# Mutating a nanobody against holo-[acyl-carrier-protein] synthase

The target, holo-[acyl-carrier-protein] synthase from Phycisphaerae (possibly one domain of it): MIAHGIDITEVPRIASMLRDHGDAFWTRVYTPAERSYCEANPARCPEHAAARFAAKEAVFKALGTGWAGGVAWTDCEVVHEPSGRPAVVLRGRALEIARAMGITRWSLSLTHTESQAAASAIAS

The starting nanobody: QVQLQESGGGLVQAGGSLRLSCVASGRTLSSVVTVWFRQAPGKERKFVAAILGSNTYYAESVKGRFTISRDNAKNTVHLQMNSLKPEDTAVYYCHSKRKYDVVDYWGKGTQVTVSS

The predicted pose of the binder on its target:
């Protein structure tokens, strides 16, 4: 294990950002694929969006710079493996940092309730 | 109404120095991330340096040559650029960054040209 990050994100906060800013918040934070996944279940959309936000935060914490290291939110994309497990794909500045640290693999775990979403990211 | 204004660019010979400044209004720079990016003609913007609180971050290509700092009294972030190379020729942009920003706040850029 090279690094680890964990984050908890309040679902109502993400819900209000989505409600108040719409496409501006979506395109700033989420890839088109992530948005499509979240919007596929309208009743759970804020929970799924908050979980992905928490996942990106957990990954950026594991990189040691948090948000400050020049990364964009969309440098980190939550995807699904054929098994259905959530996984992380990095690009851009986040990928550069990860490579410099010798990171070759990410393990991601997500969970959420109506009020909170949590993510754990382990870099190896 | 966050506004950022870069200054200090110009033409300099290789090996020379320049000091860039980014002055902000509508936002206090001591409490957010300030990032310098640069963009050479036909290229994507590239990360140069960032400051948050007392922490500083640099691209590998500029470590040891460039220094980022902040003057809180003037709400200004500086980029001291020493030992300049022709490869440093670019428009340099100041960027202000906070977690829940919904728009990007960028200055208009300042041109740095390093002649050989």
């Amino acid at each position: 294990m090279i690094a680890h990050g964990i984050d908890i994100t309040e679902v109502p906060r993400i819900a209000s950002m989505l409600r108040d800013h719409g496409d501006a918040f979506w395109t700033r934070v989420y890839t088109p694929a992530e948005r499509s996944y979240c919007e596929a279940n309208p009743a759970r959309c804020p929970e799924h969006a908050a979980a992905r936000f928490a996942a990106k935060e957990a990954v950026f914490k594991a990189l040691g710079t948090g948000w400050a290291g020049g990364v964009a939110w969309t440098d980190c994309e939550v995807v699904h493996e054929p098994s259905g497990r959530p996984a992380v794909v990095l690009r851009g500045r986040a990928l550069e940092i990860a490579r410099a640290m010798g990171i070759t693999r990410w393990s991601l775990s997500l969970t959420h309730t109506e009020s909170q979403a949590a993510a754990s990211a382990i870099a190896s | 109404q966050v506004q950022l204004q870069e200054s200090g660019g110009g033409l300099v010979q290789a090996g020379g120095s320049l000091r860039l400044s980014c002055v902000a209004s509508g936002r206090t720079l001591s409490s957010v991330v300030t990032v310098w990016f640069r963009q050479a003609p036909g290229k994507e913007r590239k990360f140069v340096a960032a400051i948050l609180g007392s922490n500083t971050y640099y691209a590998e290509s500029v470590k040891g040559r460039f220094t980022i700092s902040r003057d809180n009294a003037k709400n200004t972030v500086h980029l001291q650029m020493n030992s300049l190379k022709p490869e440093d020729t670019a428009v340099y942009y100041c960027h202000s960054k906070r977690k829940y920003d919904v728009v990007d706040y960028w200055g208009k850029g300042t041109q740095v040209t390093v002649s050989s």

The site had a helical face, including target R13, M17, H21, F25, R28, F53 and E57, and a loop running from G64 to V71. The nanobody met the helices with CDR3, and the loop with all three CDRs and framework residue F47. Numbering is sequential along each chain rather than by an antibody scheme, and mutated positions always belong to the nanobody.

Every structure and outcome here was computed, not measured, so the effects are plausible but untested predictions. Each trial was built on the current lead, initially the starting nanobody.

## CDR2 and the far end of CDR3

Trial 1 changed Y to V at position 57, in CDR2, where the tyrosine had packed against target T65. The change seemed to hurt predicted binding. The variant could not be placed on the target with confidence, perhaps because valine was too short to reach the loop.

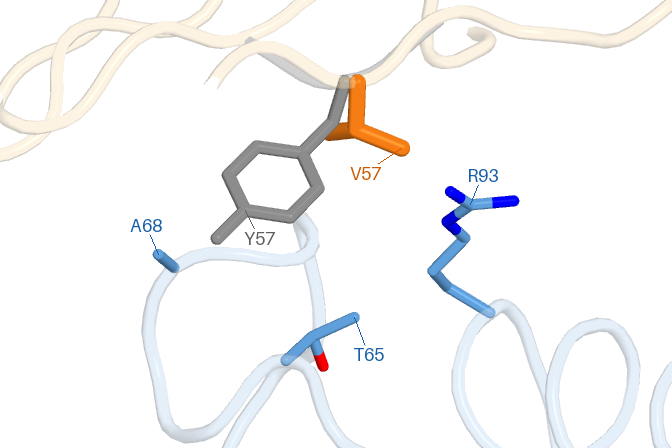
Y to V at position 57, overlaid on the lead's pose near target T65 and A68, with the old side chain gray, the new one orange and target residues blue. Only one of the repeated predictions is pictured each time, with dashes for its possible hydrogen bonds; the description keeps to bonds found in a majority of the models.

Trial 2 made two CDR3 mutations, V to N at position 102 and D to W at position 104. V102 had rested on target H21, and D104 had formed a salt bridge with target R28. With both in place, predicted binding was weaker than for the current lead, and the pose was uncertain. Losing either the nonpolar contact or the charge pair could have been responsible.

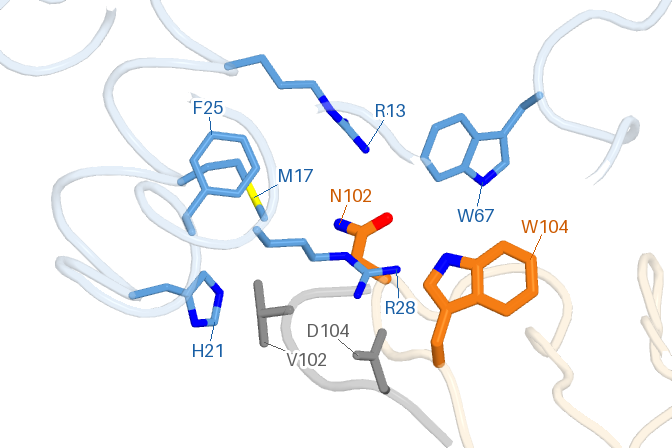
V to N at position 102 and D to W at position 104, overlaid on the lead's pose near target H21, F25 and R28.

Trial 3 changed Y to F at position 57, keeping the ring that had touched target T65. The computed outcome was negative for binding, and no reliable pose emerged. Only a hydroxyl had been removed, which suggested that this position needed a polar group as well as bulk.

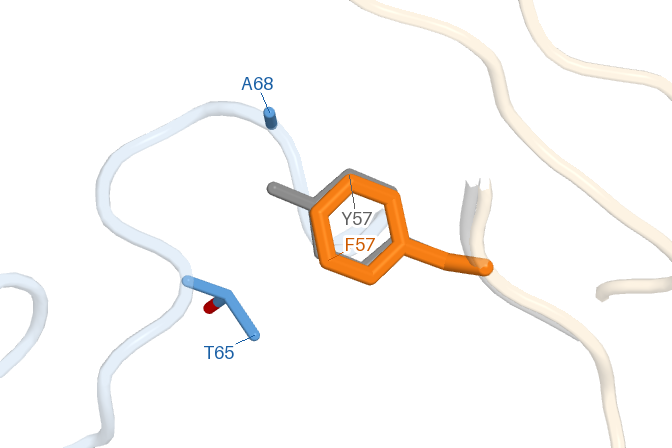
Y to F at position 57, overlaid on the lead's pose beside target T65 and A68.

Trial 4 combined L to I at position 52 with Y to S at position 57, two CDR2 residues that had lain against target A68 and T65, respectively. Computationally, the variant bound unfavorably compared with the current lead, and its placement was unclear. Serine offered a hydroxyl with little reach, though isoleucine's different branching may also have mattered.

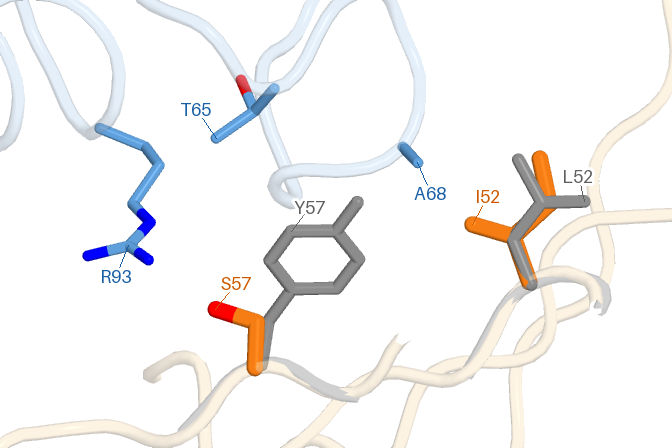
L to I at position 52 and Y to S at position 57, overlaid on the lead's pose near target T65 and A68.

Trial 5 changed V to T at position 102, the contact with target H21. This made for a worse predicted binder, with no dependable pose. Threonine is shaped like valine but trades a methyl for a hydroxyl, so the spot probably preferred a nonpolar surface.

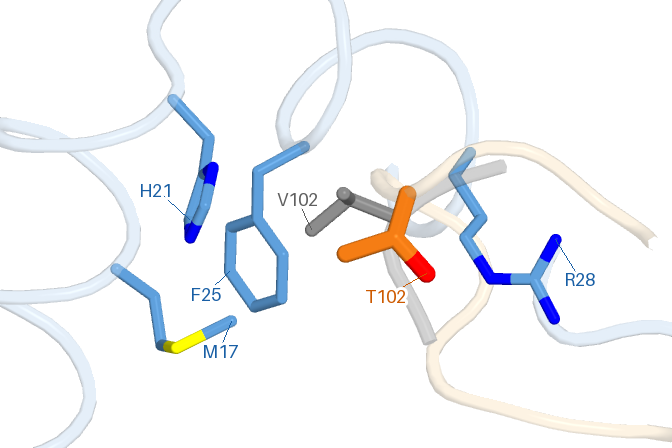
V to T at position 102, overlaid on the lead's pose near target M17, H21 and F25.

## CDR3 against the helices

Trial 6 changed Y to V at position 100, whose ring had sat against target R13, M17 and F53. In a word, the prediction was worse. The pose was unresolved, but valine probably could not span those side chains as a ring had.

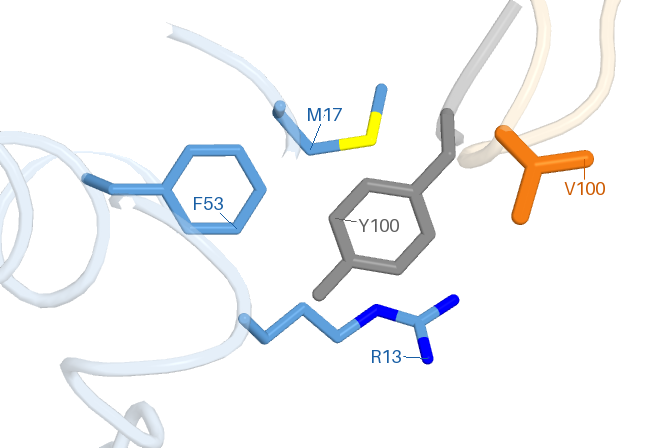
Y to V at position 100, overlaid on the lead's pose among target R13, M17 and F53.

Trial 7 paired K to H at position 99 with V to T at position 102. K99 had packed against target F53, E57 and W73 and made a salt bridge to E57, while V102 had touched H21. The pair seemed to harm predicted binding and gave no trustworthy pose. Histidine is shorter than lysine and mostly uncharged, a poor match for a glutamate, but the threonine had already lost ground alone.

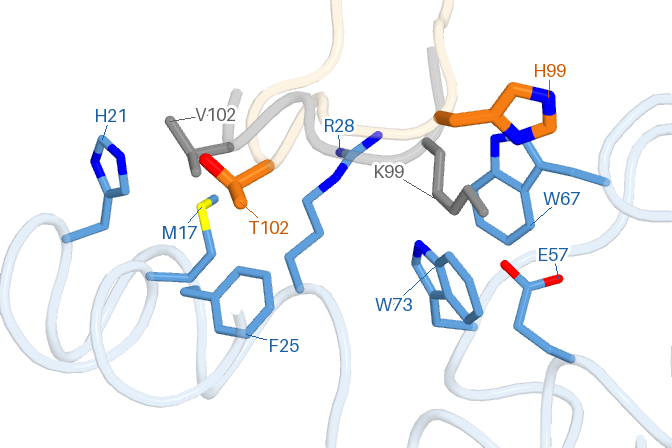
K to H at position 99 and V to T at position 102, overlaid on the lead's pose near target H21, E57 and W73.

Trial 8 made Y to Q at position 57 and Y to F at position 100, altering the contacts with target T65 and with R13, M17 and F53. With these in place, modelled binding was weaker than for the current lead, and the pose was doubtful. Glutamine removed the ring at 57, which might have been enough to mask any effect at 100.

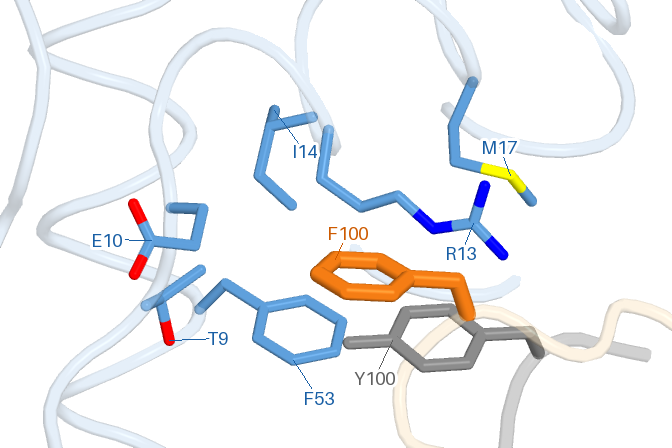
Y to F at position 100, with target R13, I14, M17 and F53.

Trial 9 changed the same tyrosines, with Y to F at position 57 by target T65 and Y to R at position 100 by target R13, M17 and F53. The computed result was negative, again without a firm pose. Arginine would have brought a positive charge near target R13, but F57 had been unfavorable alone, so the blame could not be divided.

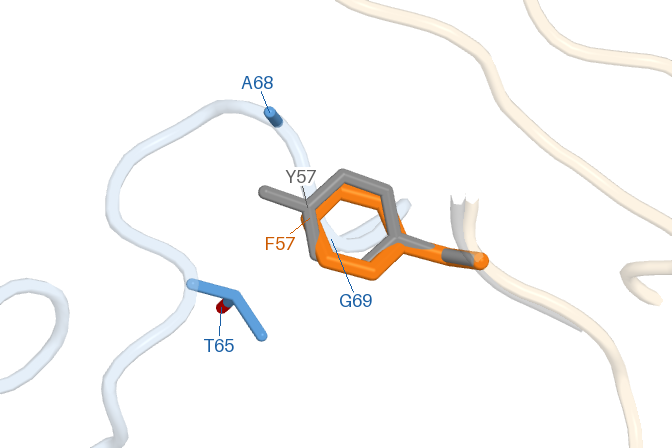
Y to F at position 57, overlaid on the lead's pose near target T65, A68 and G69.

Trial 10 made D to W at position 101 and V to P at position 103. The backbone of D101 had hydrogen-bonded to target R28, which V103 only grazed. Computationally, the variant bound less well than the current lead and had no clear placement. A bulky indole or a rigid proline could have distorted this stretch of CDR3.

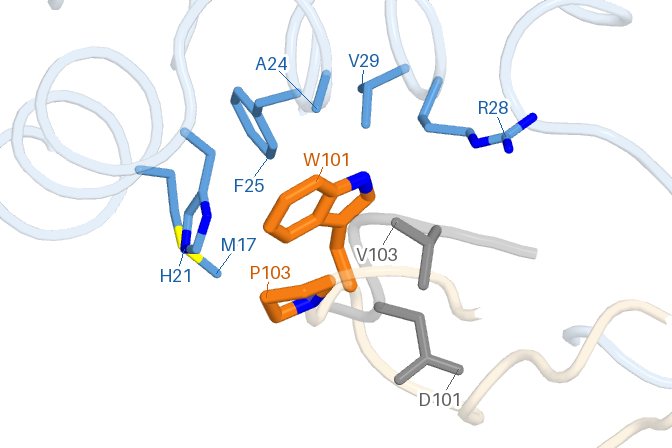
D to W at position 101 and V to P at position 103, near target H21, F25 and R28.

## Around target W67 and A68

Trial 11 changed L to Y at position 52, which had packed on target A68. This made for a better predicted binder, and it became the current lead. Y52 still lay against A68, and over in CDR3, V102 gained a contact with target F25. A flat ring may have covered the small alanine more fully, though the contacts did not explain the distant change.

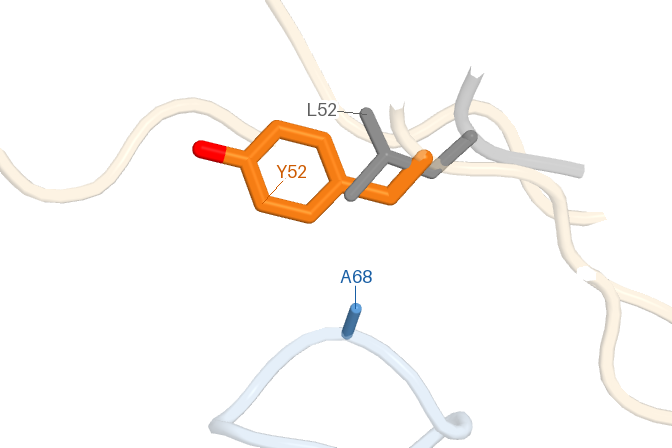
L to Y at position 52, beside target A68.

Trial 12 combined V to S at position 33, in CDR1, with Y to I at position 52. In the current lead, V33 touched target W67 and A68, and Y52 touched A68. The prediction, summed up, was much worse, with no credible pose. The variant both gave up the ring at 52 and put a hydroxyl against a nonpolar patch, and either may have been costly.

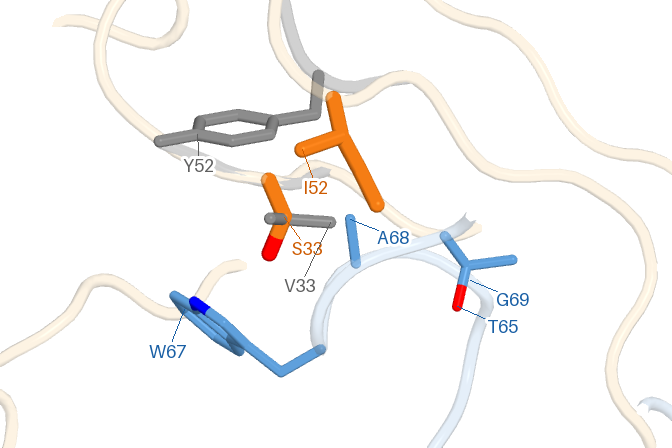
V to S at position 33 and Y to I at position 52, overlaid on the lead's pose near target W67 and A68.

Trial 13 made V to A at position 33, next to target W67 and A68, and Y to F at position 100, next to target R13, M17 and F53. The pair seemed to help predicted binding a great deal, and both were carried forward. A33 kept valine's contacts, while F100 kept tyrosine's and added target F25. Nanobody Y52 now reached target W67, and Y57 lost a contact with A68.

Shedding the hydroxyl may have let the ring settle among the target's nonpolar side chains, and alanine may have let the target loop come closer. Neither mutation was tested alone, so the credit belonged to the pair.

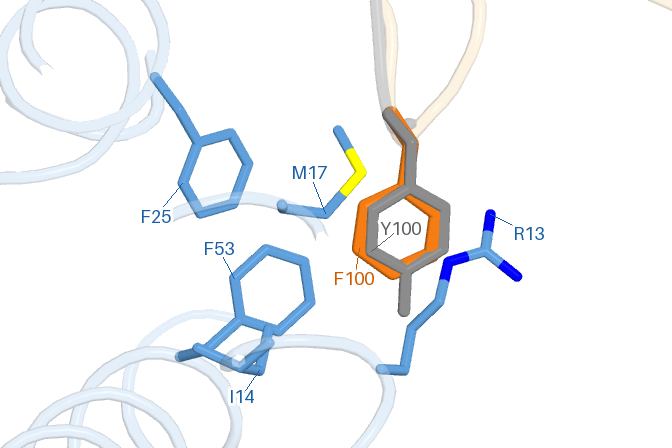
Y to F at position 100, with target R13, M17, F25 and F53.

Trial 14 made K to R at position 97 and R to S at position 98. K97 had packed on target W67 and hydrogen-bonded to the backbone of W67 and V71, while R98 only brushed W67. With both in place, predicted binding was weaker than for the current lead. R97 and S98 made the same contacts as their predecessors, so the contacts did not account for the loss.

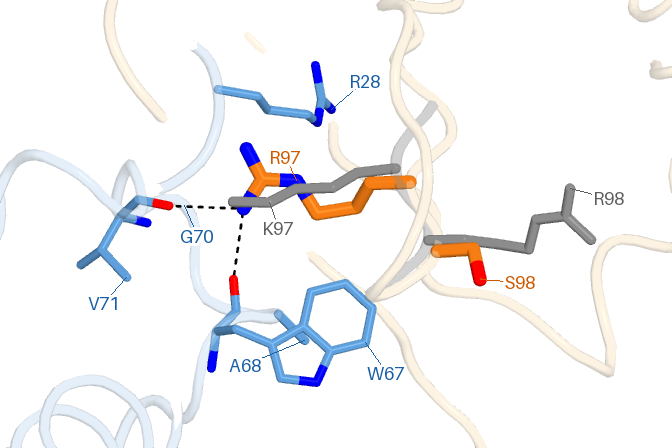
K to R at position 97 and R to S at position 98, near target W67 and V71.

## Between the helical face and the loop

Trial 15 changed F to L at position 100, where the ring had touched target R13, M17, F25 and F53. The computed outcome was strongly negative for binding. Leucine held on to R13 and F53 but lost M17 and F25, although nanobody K99 gained packing against target E57. As with valine earlier, being nonpolar was apparently not enough without a ring's breadth.

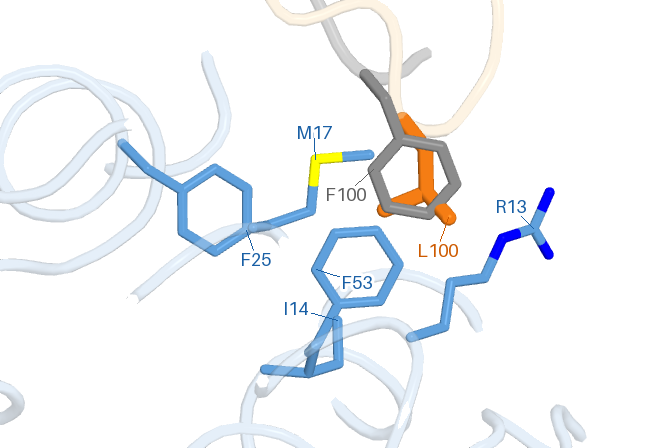
F to L at position 100, among target R13, M17, F25 and F53.

Trial 16 paired A to L at position 50 with D to R at position 101. A50 had only skimmed target A68 and G69, and D101 had made its backbone hydrogen bond to target R28. Computationally, the variant bound far less favorably than the current lead and could not be placed reliably. Leucine may have crowded the loop, or arginine may have repelled R28.

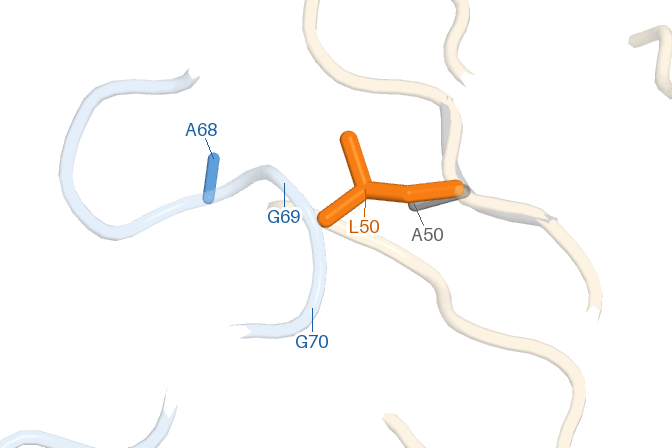
A to L at position 50, overlaid on the lead's pose beside target A68, G69 and G70.

Trial 17 made Y to I at position 57 and D to H at position 101. In the current lead, Y57 packed on target T65 and G69 and hydrogen-bonded to the T65 backbone, while D101 bonded to R28. The pair made for a much worse predicted binder with an uncertain pose. Isoleucine had neither a ring nor a polar group, and histidine removed a negative charge near R28, so either could have contributed.

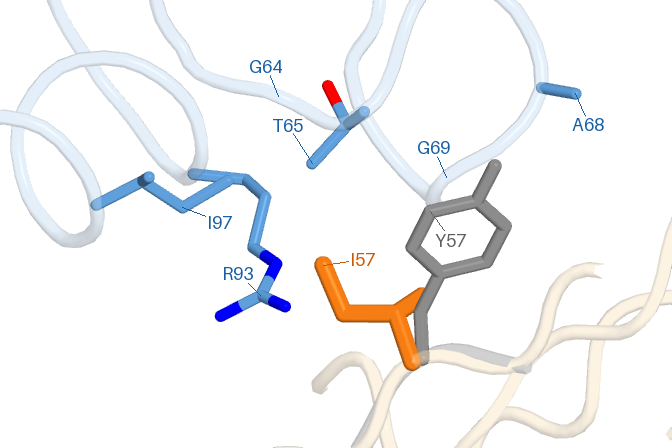
Y to I at position 57, overlaid on the lead's pose near target G64, T65 and G69.

Trial 18 made R to F at position 98 and K to P at position 99. R98 had made glancing contact with target W67, whereas K99 had lain against F53, W67 and W73 and formed the salt bridge with E57. The short verdict on predicted binding was far worse, with no convincing pose. Proline removed the charge and constrained the backbone, making it the likelier, though unproven, cause.

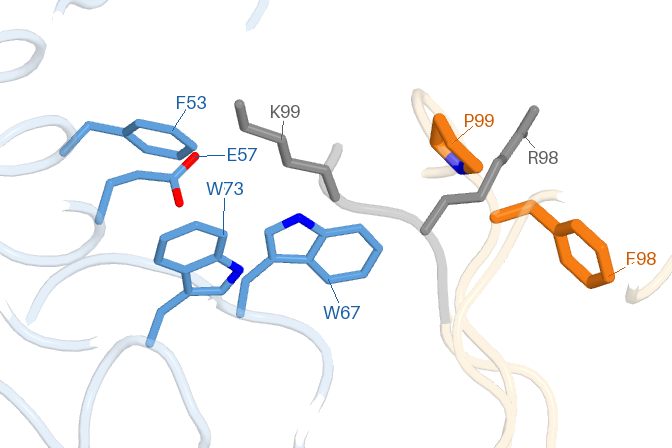
R to F at position 98 and K to P at position 99, overlaid on the lead's pose near target F53, E57, W67 and W73.

Trial 19 combined G to R at position 53 with Y to W at position 57. Nanobody G53 had no consistent contact with the target, while Y57 had packed on T65 and G69 and bonded to the T65 backbone. The pair seemed to help predicted binding and became the current lead. W57 packed on target T65, A68 and G69 and hydrogen-bonded to the backbone of G64.

Like tyrosine, tryptophan joins a ring to a hydrogen-bond donor, a combination every other replacement here had lacked. R53 made no lasting contact, but an indirect contribution could not be excluded.

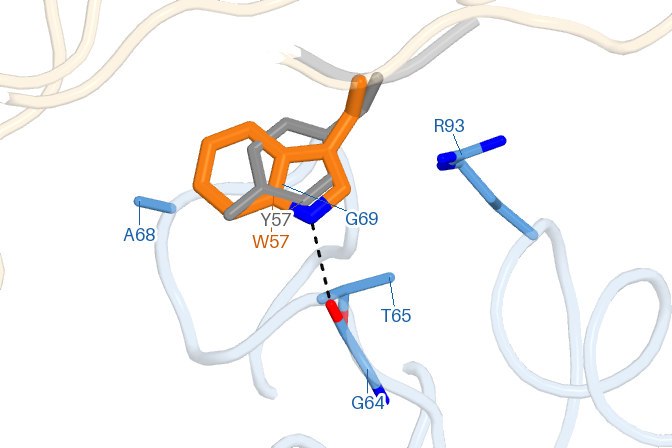
Y to W at position 57, with target G64, T65, A68 and G69.

## What this target wants

The best design came from trial 19 and carried A33, Y52, R53, W57 and F100. It was predicted to bind far better than the starting nanobody, with a confidently modelled interface.

Its sequence: QVQLQESGGGLVQAGGSLRLSCVASGRTLSSVATVWFRQAPGKERKFVAAIYRSNTWYAESVKGRFTISRDNAKNTVHLQMNSLKPEDTAVYYCHSKRKFDVVDYWGKGTQVTVSS

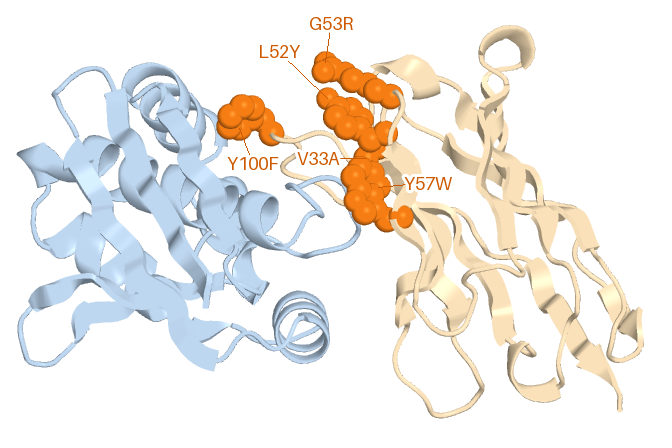
The whole final complex, with the target pale blue, the nanobody pale orange and side chains that differ from the start as orange spheres.

On the helical face, the predictions favor an aromatic ring at nanobody position 100, with phenylalanine reaching target M17, F25 and F53, and a nonpolar valine at 102 against target H21 and F25. The best designs also kept K99 paired with target E57, and D101 and D104 beside target R28, although these were only changed alongside other mutations.

Along the target's loop, the predictions favor tyrosine at nanobody position 52 and a large ring with a hydrogen-bond donor at 57. The best design completed this surface with small alanines at 33 and 50, framework F47, and K97 bonded to the loop's backbone.

The predictions argue most clearly against smaller aliphatic side chains at 100, a hydroxyl at 102, and stripping the ring or donor from 57. More tentatively, they discourage proline in CDR3, added bulk at 50, and removing the charges that face target E57 and R28.